Mutations in a nanobody against a surface-adhesin protein E-like domain

The target was a surface-adhesin protein E-like domain-containing protein from Betaproteobacteria.

Target sequence: MPTNAPNVVYAIDFDSLERQGDVVRFRDKLTYRVPDRTDSASGRLIKEKHMRRVMQCDRHMQGLLSGALYSDDGHMIEQVSFNAEQLVMSAIPAGSLAEFELNLVCSQPAKATPSANSAQP

Starting nanobody, numbered sequentially along the chain: EVQLQASGGGLVQAGGSLRLSCAASGSGVRIGNAAWYRQSPGKERELVAKSTNGIKTYADSVKGRFTISNDAAKNTVDLQMNSLKPEDTAVYYCNALLVWRRGGYVLFQNVWGQGTQVTVSS

Predicted complex (target, then binder):
Amino acid sequence: MPTNAPNVVYAIDFDSLERQGDVVRFRDKLTYRVPDRTDSASGRLIKEKHMRRVMQCDRHMQGLLSGALYSDDGHMIEQVSFNAEQLVMSAIPAGSLAEFELNLVCSQPAKATPSANSAQP
Amino acid sequence: EVQLQASGGGLVQAGGSLRLSCAASGSGVRIGNAAWYRQSPGKERELVAKSTNGIKTYADSVKGRFTISNDAAKNTVDLQMNSLKPEDTAVYYCNALLVWRRGGYVLFQNVWGQGTQVTVSS
């Protein structure tokens, strides 16, 4: 059952977008407004999760290139990165938040010619 | 700081129509994906209509009678309800992915509006 106020805010760093053909790489993060989960190893409250992602725009596939957890005081709790052998590509489900991200990042023009549509993200 | 406000409910006779509206507020806020749910007494909340990436889907019980749409000028997601039946009586809730920009970021968050009562008399 949903609460009155959402706890999680998502953000895509559009300055980080790098597109090569069908493949787009970018950073995103999620922020807990009221952190209540702890990292089991450190006992610290998790405030933010930062990710670097890869998506295949035509194939609707995604993978996680790296992730980091940060506490509410800004300290990095944990970091992980995946090389090409460790990278797992998975399908982006229709109707998912990942599909929303795919549509946003894949609609961007080449960096040299920004889109004229300023009313859209 | 971003909010949704649902409105447009009321009492209507069977066969009548109502238009529900769900308005987004907040500086520079737009509506992305959106949905309408309803909840009748003693039942769980059920999906009525959703608009996800431009694809609209409807519960079987409302197909052909209800239409979800975005109104960019008013910054709303609307539910047009036609040919209303007593079994459509429920509290209706909107949910939307609200989207805005800040400092090079595109931010987004799922938000629920408060319910609006629809009562269909026979």

Every structure and binding outcome here came from prediction, and none was measured.

Candidate 1. The L107F mutation enlarged a hydrophobic side chain in the binder's CDR3, where Leu107 had rested against Val9 and Ala11 on a strand of the target. In the prediction, the variant looked like a better binder than the starting design, and it became the current lead. Phe107 touched the same two residues, so the gain came without a new partner. Valine and alanine are small and nonpolar, and a broad aromatic ring probably covered them more fully than leucine had.

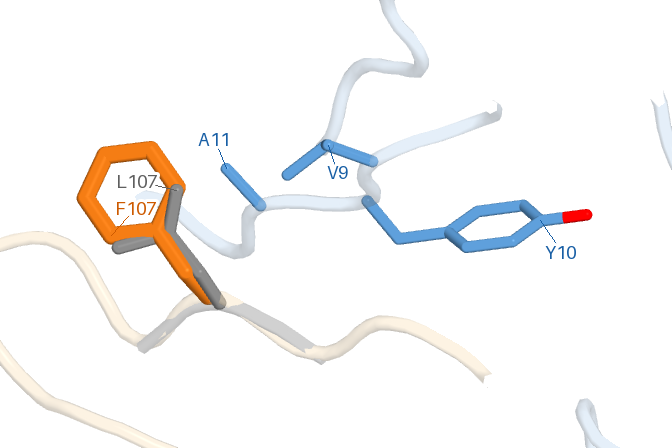
L107F beside target Val9, Tyr10 and Ala11, with the old side chain in gray, the new one in orange and the target's residues in blue. Each close-up shows one of several predicted models, with close polar atoms joined by dashes; the description keeps to bonds found in a majority of the models.

Candidate 2. F108Y added a hydroxyl to the next CDR3 residue. Phe108 had made a backbone-to-backbone hydrogen bond with target Tyr10, while its ring lay among the target's Tyr10, Ile12, Leu97, Phe100 and Glu101, where strand and helix met. Predicted affinity stayed about the same, and the lead was kept. Tyr108 retained all those contacts, reached target Ala11 and formed a hydrogen bond with Glu101, and binder Arg45 came against target Pro2. The new bond may only have repaid the cost of taking a hydroxyl and a carboxylate away from water.

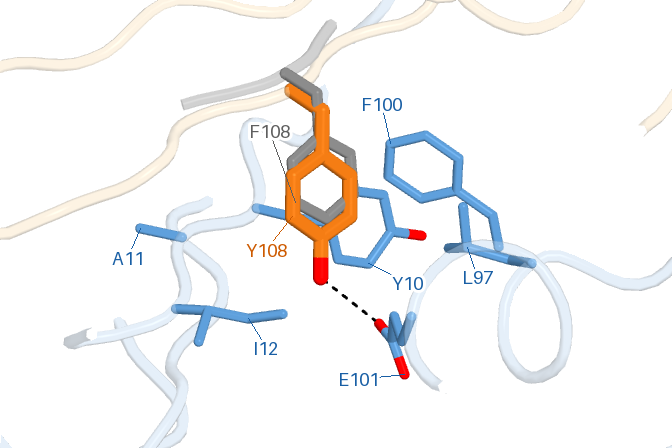
F108Y among target Tyr10, Ala11, Ile12, Leu97, Phe100 and Glu101.

Candidate 3. G104L put a side chain on a CDR3 glycine whose contribution had been a backbone hydrogen bond to the backbone of target Phe14. The model indicated a weaker interface, and the mutation was dropped. Leu104 preserved the bond and also lay against target Asp15. A charged carboxylate is a poor partner for leucine, so that contact probably offered little. Glycine may also have allowed the loop a backbone shape that leucine adopts less easily.

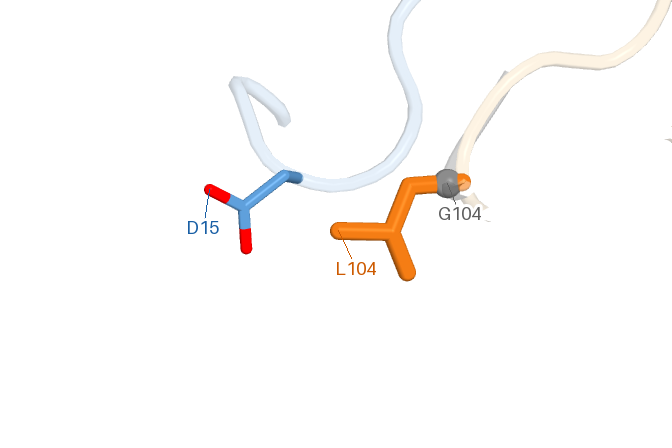
G104L next to target Asp15.

Candidate 4. L97H placed a polar ring near the start of CDR3, where the binder's Leu97 had sat against the target's own Leu97 and Phe100. The binder's modelled hold became looser than the current lead's, so leucine stayed. His97 touched only Phe100. In CDR2, Thr52 lost target Gly95 and Asn53 lost its hydrogen bond to target Glu99. There were gains too: binder Asn33 met target Phe100, binder Phe108 met target Leu104, and binder Gln109 bonded to the backbone of target Pro6. They evidently did not compensate, which suggested that this hydrophobic patch preferred a nonpolar partner and helped to seat CDR2.

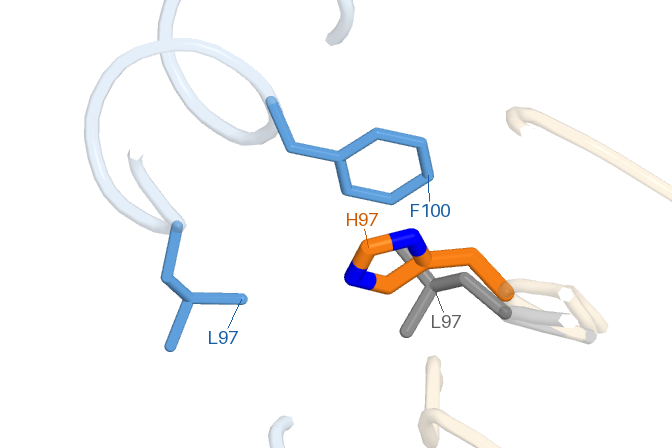
Binder mutation L97H facing the target's Leu97 and Phe100.

Candidate 5. F108L exchanged the aromatic ring at binder position 108 for a smaller aliphatic side chain. Phe108 had touched the target's Tyr10, Ile12, Leu97, Phe100 and Glu101, besides pairing with the Tyr10 backbone. According to the model, the mutation likely enhanced binding, and this candidate, carrying both L107F and F108L, became the current lead. Leu108 kept the backbone bond and the contacts with Tyr10, Phe100 and Glu101, but no longer reached the target's Ile12 or Leu97. The contacts alone did not explain the gain. Possibly leucine fitted between strand and helix with less crowding than a rigid ring.

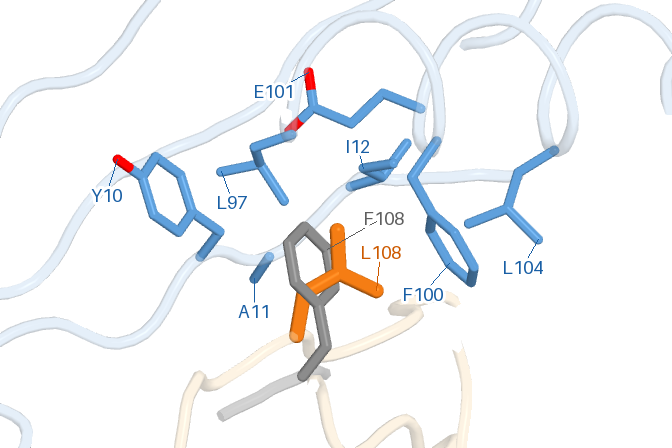
F108L among target Tyr10, Ala11, Ile12, Leu97, Phe100, Glu101 and Leu104.

Candidate 6. Q109L replaced a polar amide in CDR3 with a branched hydrocarbon. Gln109 had lain against Pro6 and Val9, near the target's N-terminus. The predicted affinity trailed that of the current lead by a wide margin, and the mutation was discarded. Leu109 touched the same pair, while the neighboring Leu108 lost target Glu101. Two nonpolar partners might seem to invite leucine, and so small a change in contacts did not account for the size of the drop. Glutamine's slender, flexible chain and polar tip may have suited this spot better.

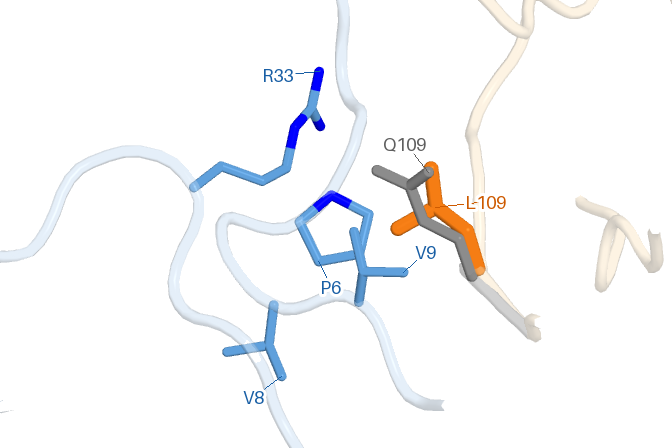
Q109L near target Pro6, Val8, Val9 and Arg33.

Candidate 7. V106F added bulk at a CDR3 position where Val106 had paired its backbone with target Ile12 and set its side chain against target Phe14. The variant looked like a far worse binder in the prediction, and valine was retained. Phe106 kept both interactions and reached target Leu104. Around it, binder Trp100 lost target Val9, binder Leu108 traded target Glu101 for Ile12, and framework Trp112 moved from target Asn4 to Pro2. These scattered shifts suggested that the ring was too large for the space and had nudged the loop out of its preferred seat.

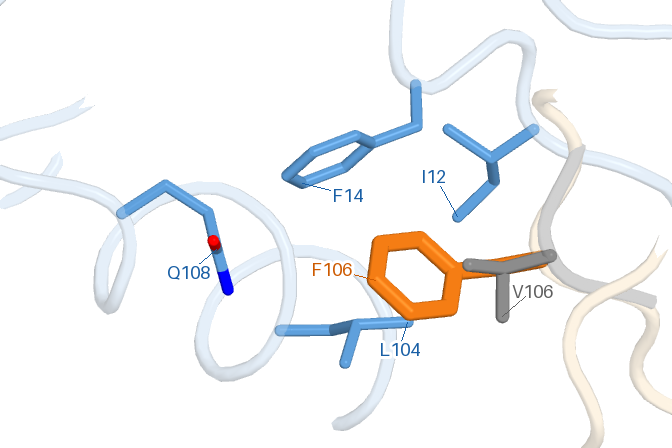
V106F beside target Ile12, Phe14, Leu104 and Gln108.

Candidate 8. G32R introduced a long, positively charged side chain into CDR1, where Gly32 had only grazed target Phe100. Predicted affinity fell sharply, leaving the lead unchanged. Arg32 made fuller contact with Phe100, but binder Leu108 again exchanged target Glu101 for Ile12, and binder Trp112 picked up target Pro2. Arginine can stack favorably on an aromatic ring, yet here it found no salt bridge. Crowding near Phe100, or the loss of glycine's backbone freedom, could have outweighed the added contact.

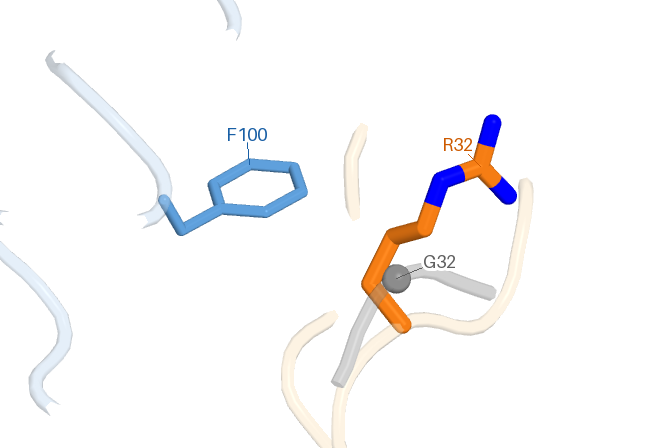
G32R next to target Phe100.

Candidate 9. L108I moved the branch of the side chain closer to the backbone without changing its size. Leu108 had hydrogen-bonded to the backbone of target Tyr10 and touched Tyr10, Phe100 and Glu101. The model left the interface about as strong as before, and the lead kept its leucine. Ile108 held on to the backbone bond, Tyr10 and Phe100, and touched target Leu104 in place of Glu101. The site appeared to accept either shape at this size. The result also showed that the Glu101 contact could be lost without a predicted penalty.

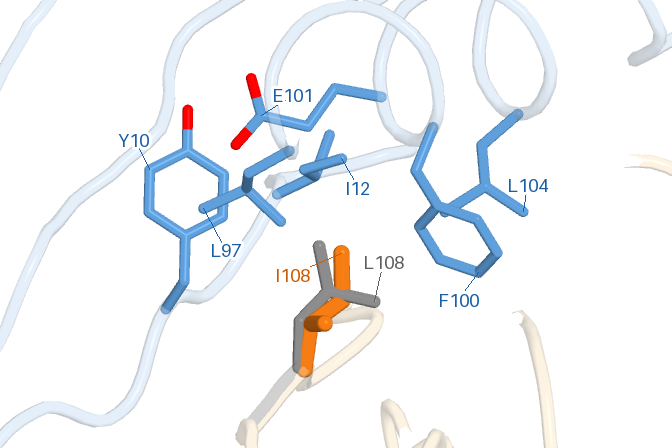
L108I among target Tyr10, Ile12, Leu97, Phe100, Glu101 and Leu104.

Candidate 10. Y105D swapped a large aromatic residue in CDR3 for a short acidic one. Tyr105 had spread across the target's Ala11, Ile12, Asp13 and Lys29. The predicted hold was neither clearly tighter nor looser, and the mutation was not carried forward. The binder, however, took a different pose, in which Asp105 hydrogen-bonded to target Tyr10 and had none of the tyrosine's former contacts. The tie therefore compared two binding arrangements and did not show that Tyr105 was dispensable in the original one. Losing the ring and bringing a negative charge near Asp13 may have made that arrangement less attractive.

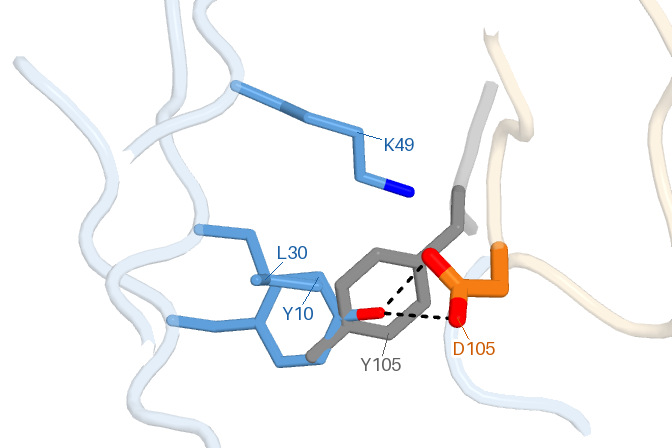
Y105D with target Tyr10, Leu30 and Lys49, the old binder laid onto the new pose.

Candidate 11. L108V shortened the binder side chain that had contacted target Tyr10, Phe100 and Glu101. By the model's account, it likely diminished binding, and the lead stood. Val108 kept the backbone bond with Tyr10, but its side chain reached only Phe100. Binder Thr52 also lost target Gly95, and binder Trp112 lost target Asn4. Because isoleucine, branched in the same way, had been tolerated, valine was probably just too short. Together, the variants at this position pointed to a best size between valine and the aromatic residues.

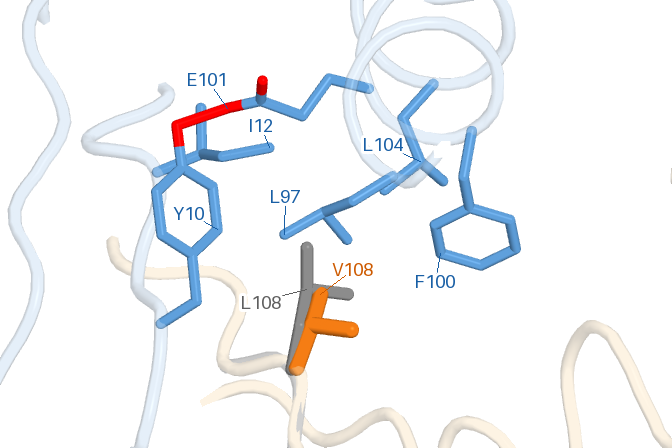
L108V among target Tyr10, Ile12, Leu97, Phe100, Glu101 and Leu104.

Candidate 12. Q109Y placed an aromatic ring with a polar tip where binder Gln109 had touched target Pro6 and Val9. The computed affinity fell far short of the current lead's, so glutamine remained. Tyr109 still touched both residues, but binder Trp100 lost target Val9 and binder Leu108 lost target Glu101. Leucine and tyrosine had now both fared badly with the same direct partners, although the contacts gave no clear cause. Both are broader near the backbone and more hydrophobic than glutamine, and either property might have disturbed this end of the loop.

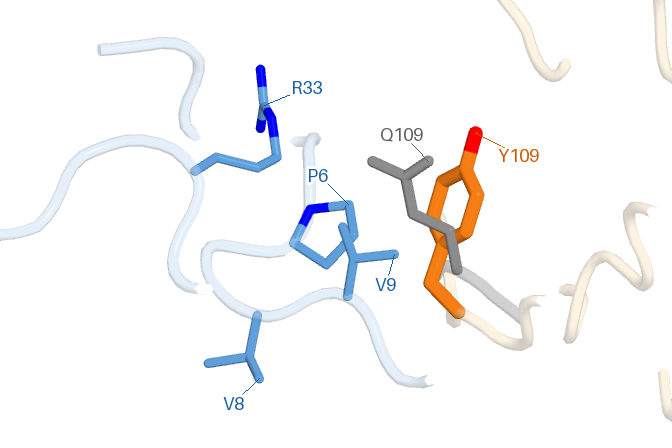
Q109Y near target Pro6, Val8, Val9 and Arg33.

Candidate 13. N33V replaced a small polar residue in CDR1 with a nonpolar one of similar size. In the current lead, Asn33 had rested against target Phe100. The variant was predicted to be a much worse binder and was set aside. Val33 still touched Phe100, while binder Leu108 shifted from target Glu101 to Ile12 and binder Trp112 lost target Asn4. Those changes did little to explain so large a loss. Asparagine may have supported the local shape of CDR1 in a way that valine, branched next to the backbone, could not.

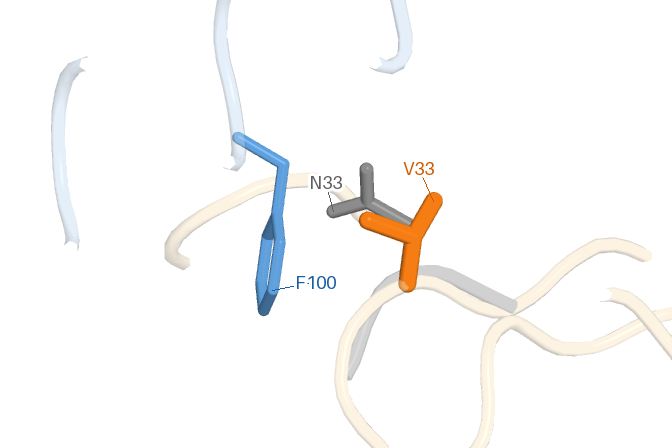
N33V next to target Phe100.

Candidate 14. N53Y put a large ring in CDR2, where Asn53 had lain against target Glu99 and hydrogen-bonded to both Glu99 and Asn103. Predicted affinity dropped steeply, and the lead was unchanged. Tyr53 lost both bonds, instead bonding to the backbone of target Phe100 and lying against Phe100 and Asn103. Binder Leu108 gained target Leu104, and binder Trp112 lost target Asn4. Asparagine's short amide can both donate and accept hydrogen bonds, and it probably matched these two polar helix residues in a way the longer tyrosine could not.

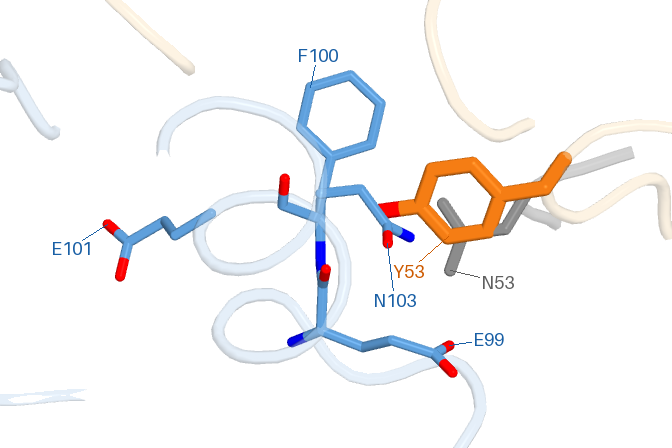
N53Y beside target Glu99, Phe100, Glu101 and Asn103.

Candidate 15. L97K introduced a positive charge where binder Leu97 had contacted the target's Leu97 and Phe100. The model indicated a greatly weakened interface, and the mutation was rejected. The complex could not be placed with confidence, so no contacts could be assigned to Lys97. Burying a charge against two hydrophobic residues would be costly, an interpretation consistent with the milder loss seen for polar histidine.

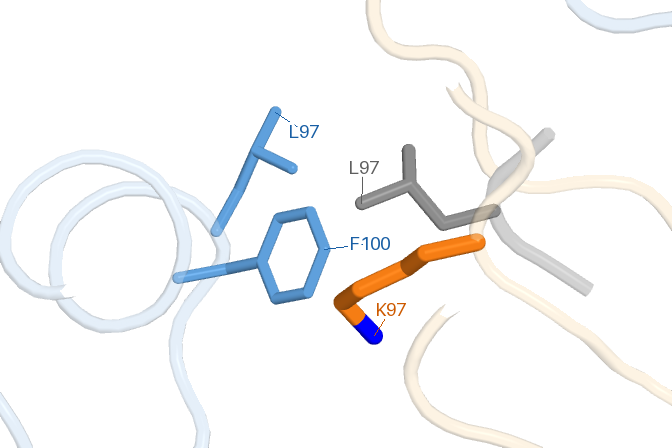
Binder mutation L97K with the target's Leu97 and Phe100.

The best design overall was candidate 5, which differed from the start by L107F and F108L. It was predicted to bind far better than the starting nanobody, and its interface was modelled with confidence.

Final sequence: EVQLQASGGGLVQAGGSLRLSCAASGSGVRIGNAAWYRQSPGKERELVAKSTNGIKTYADSVKGRFTISNDAAKNTVDLQMNSLKPEDTAVYYCNALLVWRRGGYVFLQNVWGQGTQVTVSS

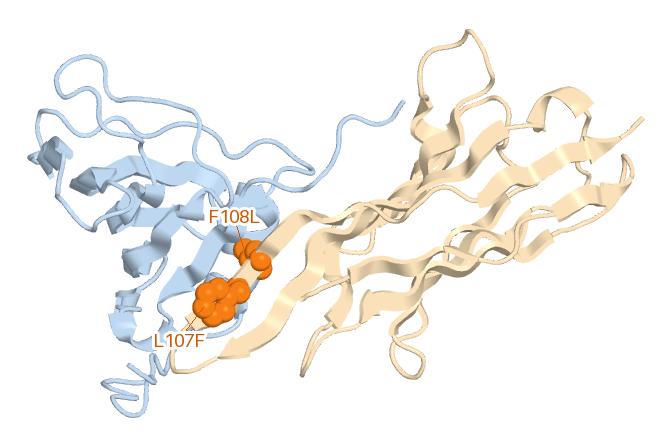
The whole final complex, with the target in pale blue, the binder in pale orange and the side chains changed by L107F and F108L as orange spheres.

Against this target, the predictions favored a CDR3 running alongside the target's N-terminal strand, with the backbones of binder residues 104, 106 and 108 hydrogen-bonded to target Phe14, Ile12 and Tyr10. Along that stretch they favored glycine at 104, compact valine at 106, phenylalanine at 107 over target Val9 and Ala11, leucine or isoleucine at 108 between target Tyr10 and Phe100, and glutamine at 109. Tyr105 belonged to this pose, though its necessity remained unsettled.

On the target's helix, Phe100 gathered binder Asn33, Leu97, Val99 and Leu108 around it. There the predictions favored nonpolar leucine at binder position 97, the original small residues at 32 and 33, and asparagine at 53 to bond with target Glu99 and Asn103. They disfavored polar or charged side chains at 97, added bulk at 32, 53, 104 and 106, valine at 33 or 108, and leucine or tyrosine at 109. Extra contacts were a poor guide, since both predicted gains came from resizing a hydrophobic side chain that was already in the interface.